# Mutating a minibinder against the RNA polymerase subunit RPABC2

The target is the probable DNA-directed RNA polymerases I, II, and III subunit RPABC2.

Target sequence: MSSDNEAGNDSYSMSEDSNNEDLVIDYYDDLGVDNYIEEKEIKGDDRTTTRFMTKYEKARVLGTRALQISMNAPVFVPLNGMTDALEIAMAELKAGKIPFIIRRRLPNGSYEDWKVSELIVE

Starting binder sequence: SSEDITMEVIKKSKNLIIFKVIFNGKDYYVALLRLSPKAKPPITVIHISDGKRLDVAVVDEDGEVREISPGVDLEEVRRLIEEFRKRVDEYLQ

All structures and outcomes described here are predictions from a model, with no experimental measurement behind them.

## Ile18 to Val

Binder Ile18, on strand 2, rests against target Leu67. In the Val variant, the predicted hold on the target is far weaker. No reliable bound arrangement emerges, so the explanation is tentative: valine, one carbon shorter, may leave a hydrophobic contact unfilled.

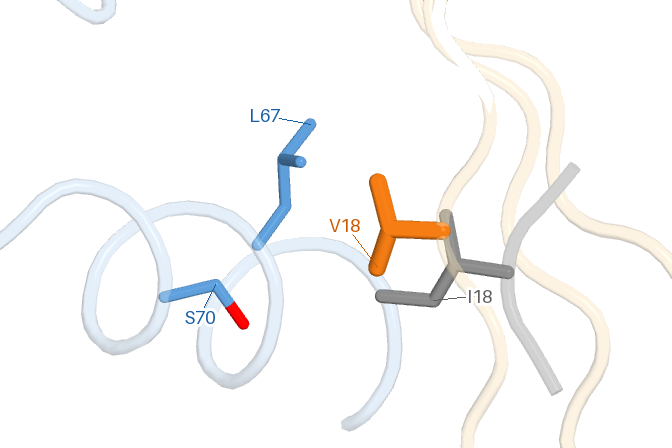
Ile18 to Val near target Leu67 and Ser70, with the old side chain gray, the new one orange and target residues blue. These views use one predicted model apiece and draw its polar contacts as dashes; the text follows the consensus of the predictions, so the two can differ.

## Ile18 to Thr

The next candidate replaces the same neighbor of target Leu67 with threonine. The short version: likely worse binding. Thr18 only grazes Leu67, while binder Glu61 gains a salt bridge to target Lys55. Both shorter side chains lose, suggesting that reach matters, though it is unclear why the polar one loses less. Ile18 stays.

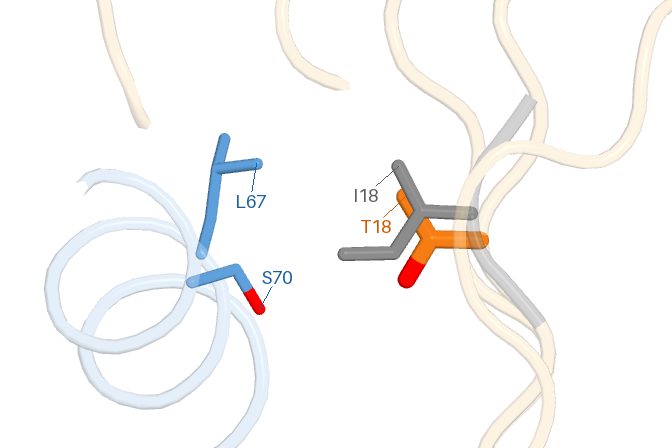
Ile18 to Thr beside target Leu67 and Ser70.

## Lys26 to Arg and Leu33 to Ala

On binder strand 3, Lys26 has no lasting target contact, while Leu33 meets target Leu62, Gly63 and Leu86. In this model, the pair appears to leave the binder much worse at binding. The complex cannot be placed with confidence. Lost hydrophobic bulk at position 33 is the likelier cause, although neither mutation is tested alone.

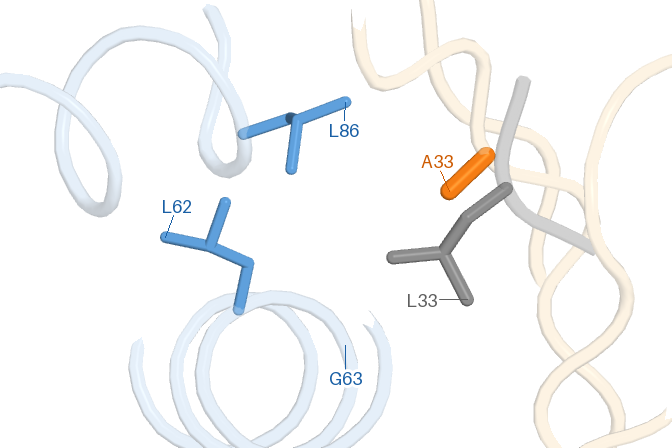
Leu33 to Ala with target Leu62, Gly63 and Leu86.

## Leu35 to Asp, Asp60 to Asn, Glu67 to His and Glu76 to Trp

Binder loop residues Leu35 and Asp60 touch target Ala59 and Leu62, and target Tyr56, respectively. Glu67, on strand 6, contacts target Tyr56 and forms a salt bridge with Arg60; helical Glu76 has no steady partner. If these mutations are introduced, binding is expected to weaken sharply. No dependable complex results. A charge on a hydrophobic patch and a lost salt bridge are both plausible causes.

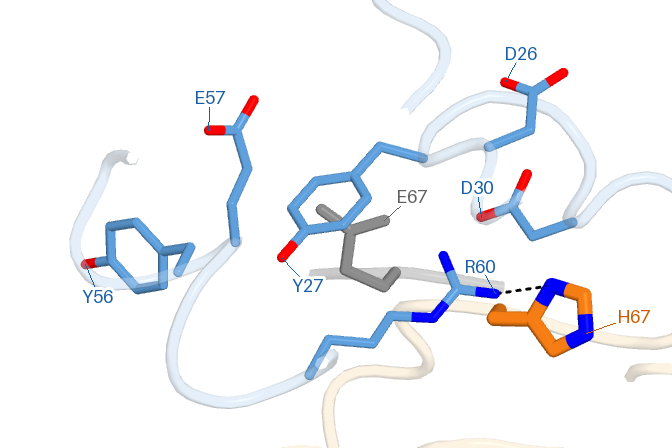
Glu67 to His near target Tyr56, Glu57 and Arg60.

## Arg53 to Leu and Pro70 to Glu

Binder Arg53, on strand 5, makes no steady contact, and loop residue Pro70 lies against target Asp26. In this variant, the modelled hold is stronger, and it becomes the parent sequence.

The binder shifts position. Glu70 meets target Tyr28 and forms a salt bridge with Arg105, Leu53 brushes target Thr64, and binder Ile43 reaches target Lys55 and Ala59. The charge pairing may help, but its effect cannot be separated from the other changes.

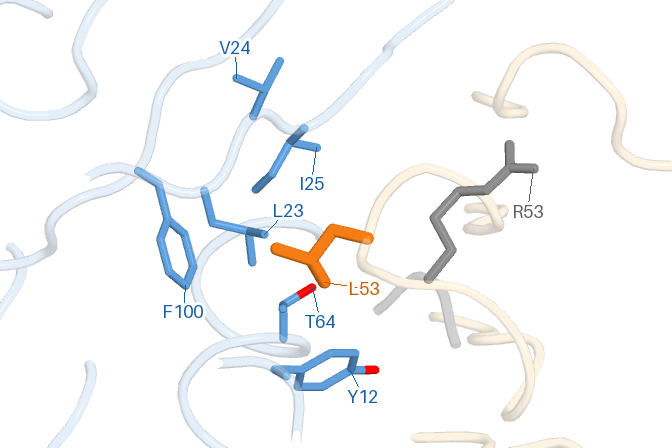
Arg53 to Leu near target Leu23, Ile25 and Thr64, with the old binder laid onto the new pose.

## Asp55 to Pro

Binder Asp55, on strand 5, originally paired with target Arg60 but has no steady contact in the new parent sequence. The short version for proline: likely better binding, and the mutation is kept. The binder moves again, and Pro55 sits against target Ile25 and Arg60. Its rigid, nonpolar ring probably suits isoleucine and the hydrocarbon stem of arginine better than an idle carboxylate does.

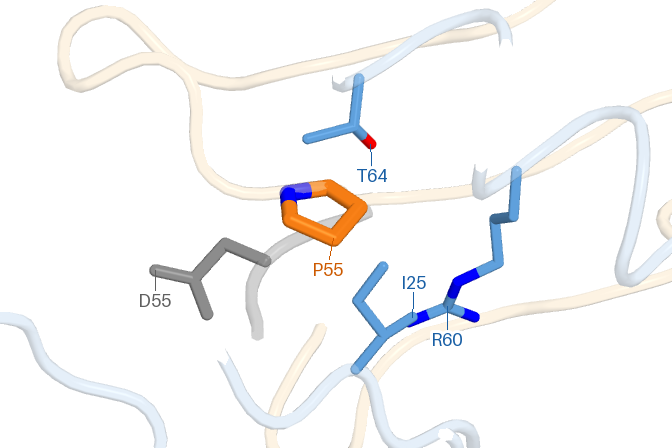
Asp55 to Pro with target Ile25, Arg60 and Thr64, the old binder overlaid on the new pose.

## Tyr29 to Phe, Pro42 to Leu, Leu54 to Ile and Glu67 to Asp

Among these binder strand residues, Tyr29 touches target Leu67 and Met71, Pro42 has no steady partner, and Leu54 touches target Leu23. Glu67 contacts target Tyr27 and Tyr56 and pairs with Arg60. In this model, the set appears to improve binding, and all four mutations are carried forward.

After another shift, Phe29 adds target Tyr12 and Leu42 meets target Lys55 and Ala59. Asp67 keeps only the salt bridge, and Ile54 loses contact. Binder Thr44 gains a hydrogen bond to the backbone of target Ala59 and touches Gly63, while binder Leu33 and Leu35 lose some packing. New nonpolar contacts may outweigh the losses, but no single mutation can be credited.

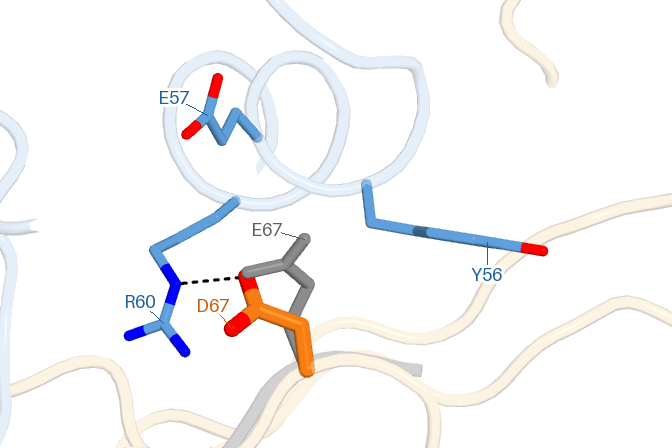
Glu67 to Asp near target Tyr56, Glu57 and Arg60, the old binder overlaid on the new pose.

## Ile68 to Leu

Binder Ile68, on strand 6, only skims target Arg60. If leucine is introduced, binding is predicted to stay about the same. Leu68 is equally peripheral, which probably explains the indifference, although binder Pro55 gains contact with target Thr64. The parent sequence stands.

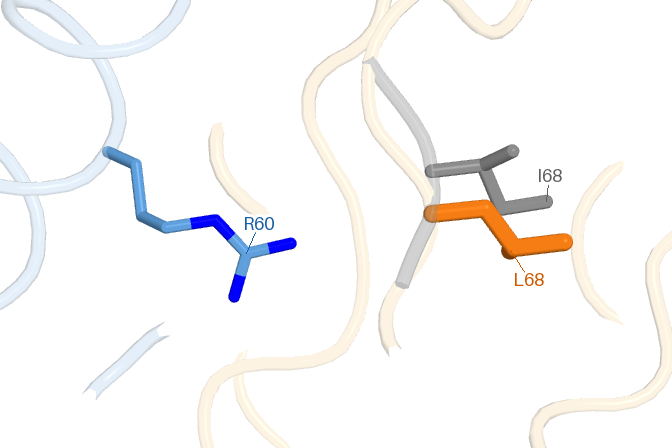
Ile68 to Leu beside target Arg60.

## Val72 to Ile

Binder Val72 occupies a loop without steady target contact. In the Ile variant, the computed hold is essentially unchanged, so valine remains. Ile72 finds no partner either. Small rearrangements elsewhere, including loss of the salt bridge between binder Glu61 and target Lys55, have little net effect.

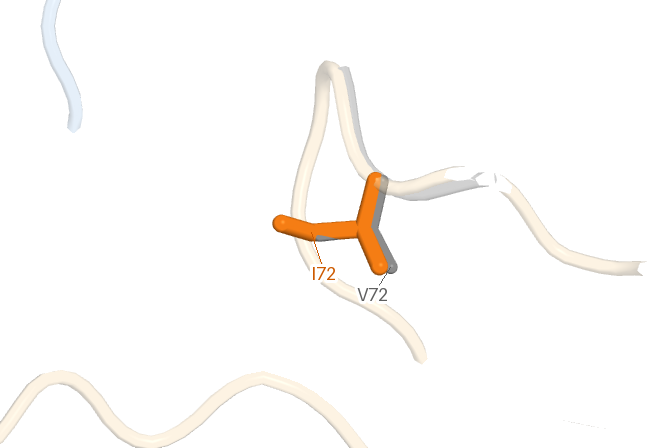
Val72 to Ile, the old binder overlaid on the new pose, with no target residue close enough to draw.

## Phe29 to Arg

Binder Phe29, on strand 3, contacts target Tyr12, Leu67 and Met71. The short version for arginine: likely no change in binding, and Phe29 stays. Arg29 retains only Leu67, perhaps through its hydrocarbon stem. An aromatic ring therefore seems optional here.

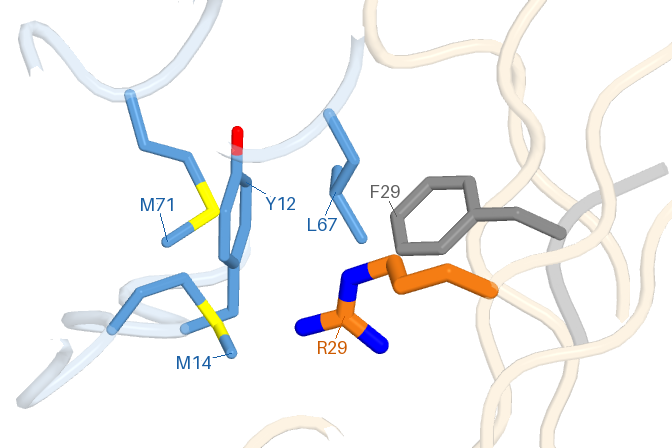
Phe29 to Arg among target Tyr12, Met14, Leu67 and Met71.

## Leu53 to Lys and Pro55 to Gln

Binder Leu53 now lies against target Leu67. Pro55 touches target Ile25 and Arg60 and hydrogen-bonds to the latter through its backbone. In this model, the pair appears to make binding much worse.

Neither new residue holds a contact. The binder shifts, gaining contacts around target Tyr56 and Arg60 but losing others at Lys55, Lys58 and Leu86. Flexible polar side chains seem poorly suited to this stretch of strand 5, though their separate effects are unknown.

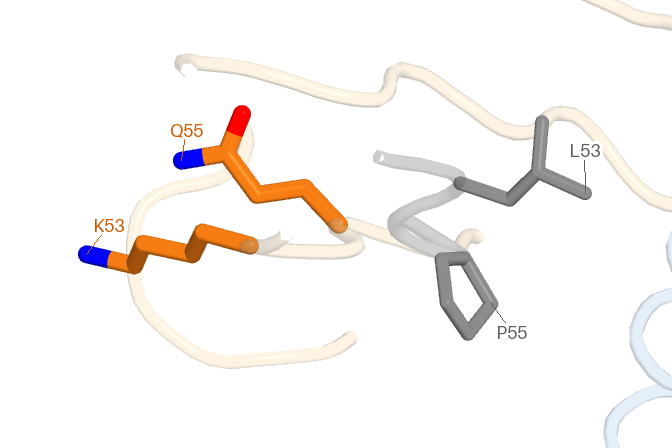
Leu53 to Lys and Pro55 to Gln, the old binder overlaid on the new pose, with no target residue close enough to draw.

## Lys14 to Tyr and Glu61 to Asp

In the binder's loops, Lys14 grazes target Asp84 and Glu61 pairs with target Lys55. With both mutations, binding is expected to stay about the same, and neither is kept. Tyr14 remains marginal, and the shorter Asp61 loses the salt bridge, which again appears dispensable.

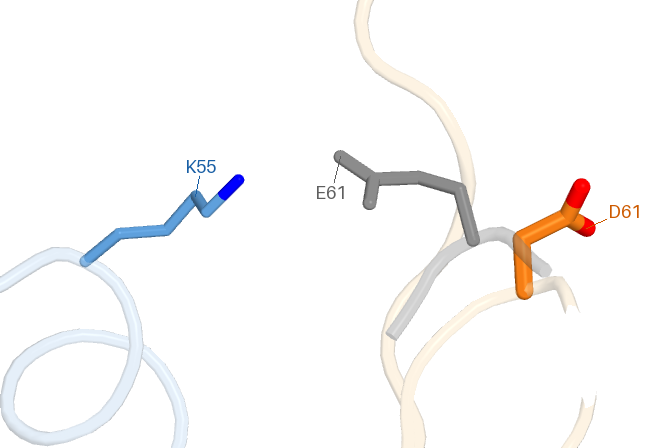
Glu61 to Asp near target Lys55.

## Lys20 to Ile and Ile46 to Trp

Binder Lys20, on strand 2, has no steady contact; Ile46, on strand 4, sits against target Thr64 and Leu67. In this variant, the predicted hold is far weaker.

Ile20 finds no partner. Trp46 keeps both contacts, adds target Gly63 and hydrogen-bonds to Thr64. However, binder Leu33 loses target Leu62, and binder Leu42 loses target Lys55 and Ala59, which binder Leu35 takes up. The large ring may disturb neighboring packing, although Ile20 could also contribute.

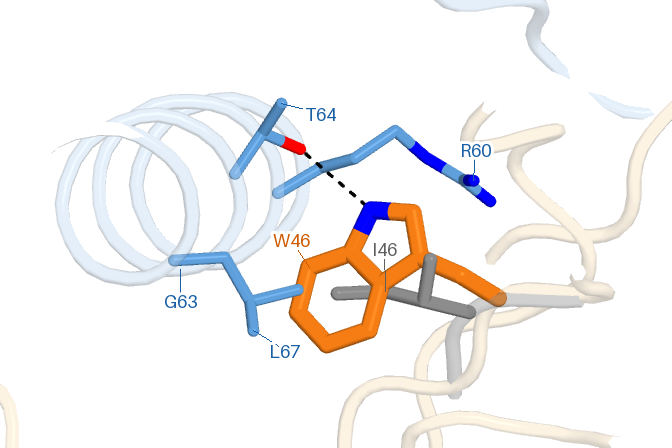
Ile46 to Trp with target Arg60, Gly63, Thr64 and Leu67.

## Lys11 to His and Asp67 to Ser

Binder Lys11, on strand 1, brushes target Ser70, and Asp67 pairs with target Arg60. The short version: likely much worse binding. His11 meets Ser70 more fully, while Ser67 offers Arg60 only a neutral hydrogen bond. Losing the charge pair is a reasonable explanation, but it is not isolated.

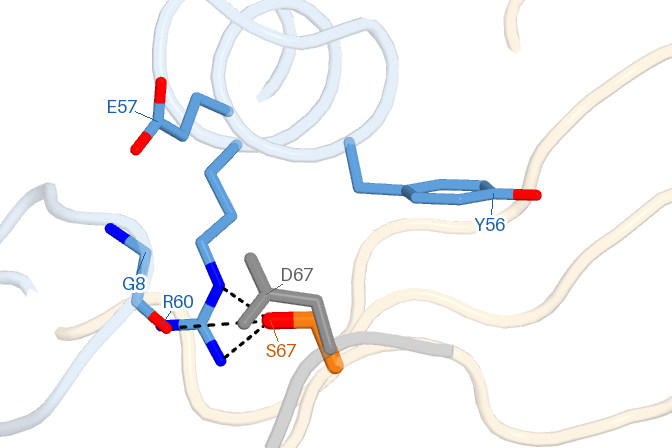
Asp67 to Ser near target Tyr56, Glu57 and Arg60.

## Ile48 to Pro and Ser49 to Lys

On binder strand 4, Ile48 touches target Tyr12 and Ser49 has no steady partner. In this model, the pair appears to leave the binder better at binding, and it joins the parent sequence. Neither new residue holds a target contact. Binder Leu53 gains target Gln68 while several other contacts disappear, so the contacts do not explain the improvement.

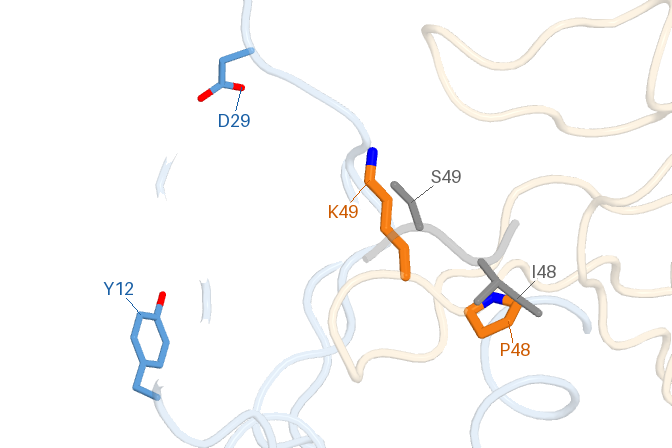
Ile48 to Pro and Ser49 to Lys near target Tyr12 and Asp29.

## Asp50 to Asn

Binder Asp50 lies in a loop without a lasting target contact. If asparagine is introduced, modelled binding stays about the same, and Asp50 is retained. Asn50 also lacks a partner, though binder Lys52 reaches target Leu23. This charge seems to matter little.

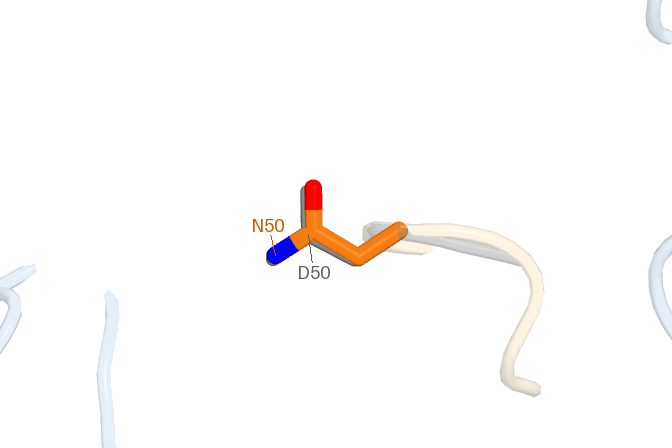
Asp50 to Asn, the old binder overlaid on the new pose, with no target residue close enough to draw.

## Lys11 to Pro, Ser13 to Val, Leu16 to Tyr and Leu42 to Phe

Binder strand residues Lys11, Leu16 and Leu42 touch target Ser70, Leu86 and Ala59, respectively, and Ser13 hydrogen-bonds to target Asp84. In this variant, the computed hold is far weaker. No trustworthy arrangement emerges. Proline may distort strand 1, valine lacks serine's hydroxyl, and the aromatic rings may crowd the interface.

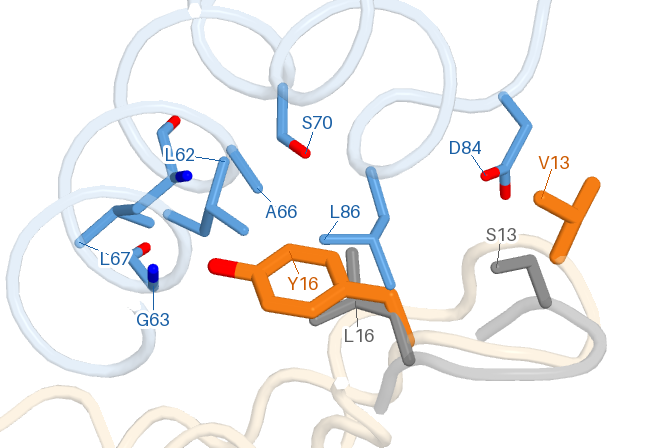
Leu16 to Tyr and Ser13 to Val near target Ser70, Asp84 and Leu86, with the variant laid onto the earlier pose.

## Ala31 to Gly, Arg66 to Met, Asp67 to Gln and Glu70 to Gln

Binder Ala31, on strand 3, skims target Gly63, and Arg66, on strand 6, rests against target Tyr56. Asp67 and Glu70 pair with target Arg60 and Arg105, respectively. The short version: likely much worse binding. The binder's placement becomes uncertain. Neutralizing both salt bridges is a plausible cause, though glycine may also loosen the sheet.

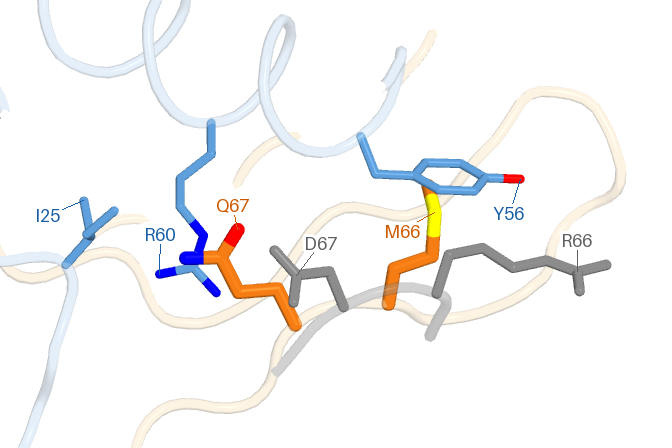
Asp67 to Gln and Arg66 to Met near target Ile25, Tyr56 and Arg60, with the variant laid onto the earlier pose.

## The resulting design

The best candidate carries Phe29, Leu42, Pro48, Lys49, Leu53, Ile54, Pro55, Asp67 and Glu70. Its interface is confidently modelled, and it is predicted to bind far better than the starting binder.

Final binder sequence: SSEDITMEVIKKSKNLIIFKVIFNGKDYFVALLRLSPKAKPLITVIHPKDGKLIPVAVVDEDGEVRDISEGVDLEEVRRLIEEFRKRVDEYLQ

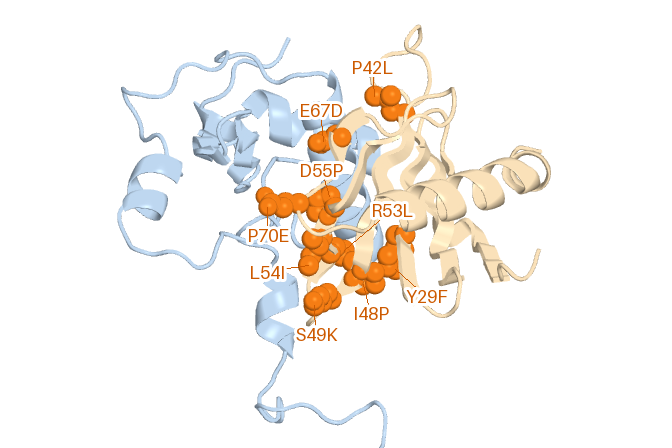
The final complex, with the target pale blue, the binder pale orange and side chains that differ from the start as orange spheres.

## What this target wants

The predictions favor nonpolar strand residues laid along the target helix from Lys55 to Met71. Binder Ile18, Phe29, Ile46 and Leu53 surround target Leu67; position 18 needs isoleucine's reach, whereas 29 tolerates arginine. Binder Leu42 and Val58 cover target Ala59, and binder Leu16 and Leu33 meet target Leu86.

Target Arg60 is the polar hub, engaging the ring and backbone of binder Pro55, an acid at 67 and the hydroxyl-bearing Ser69. Further anchors join binder Glu70 to target Arg105, binder Ser13 to target Asp84, and binder Thr44 to the backbone of target Ala59.

The predictions argue against shortening Ile18. Less certainly, because these mutations come in groups, they disfavor shrinking Leu33, charging Leu35, placing large aromatics at 16, 42 or 46, making 53 and 55 polar, and removing the acids at 67 and 70.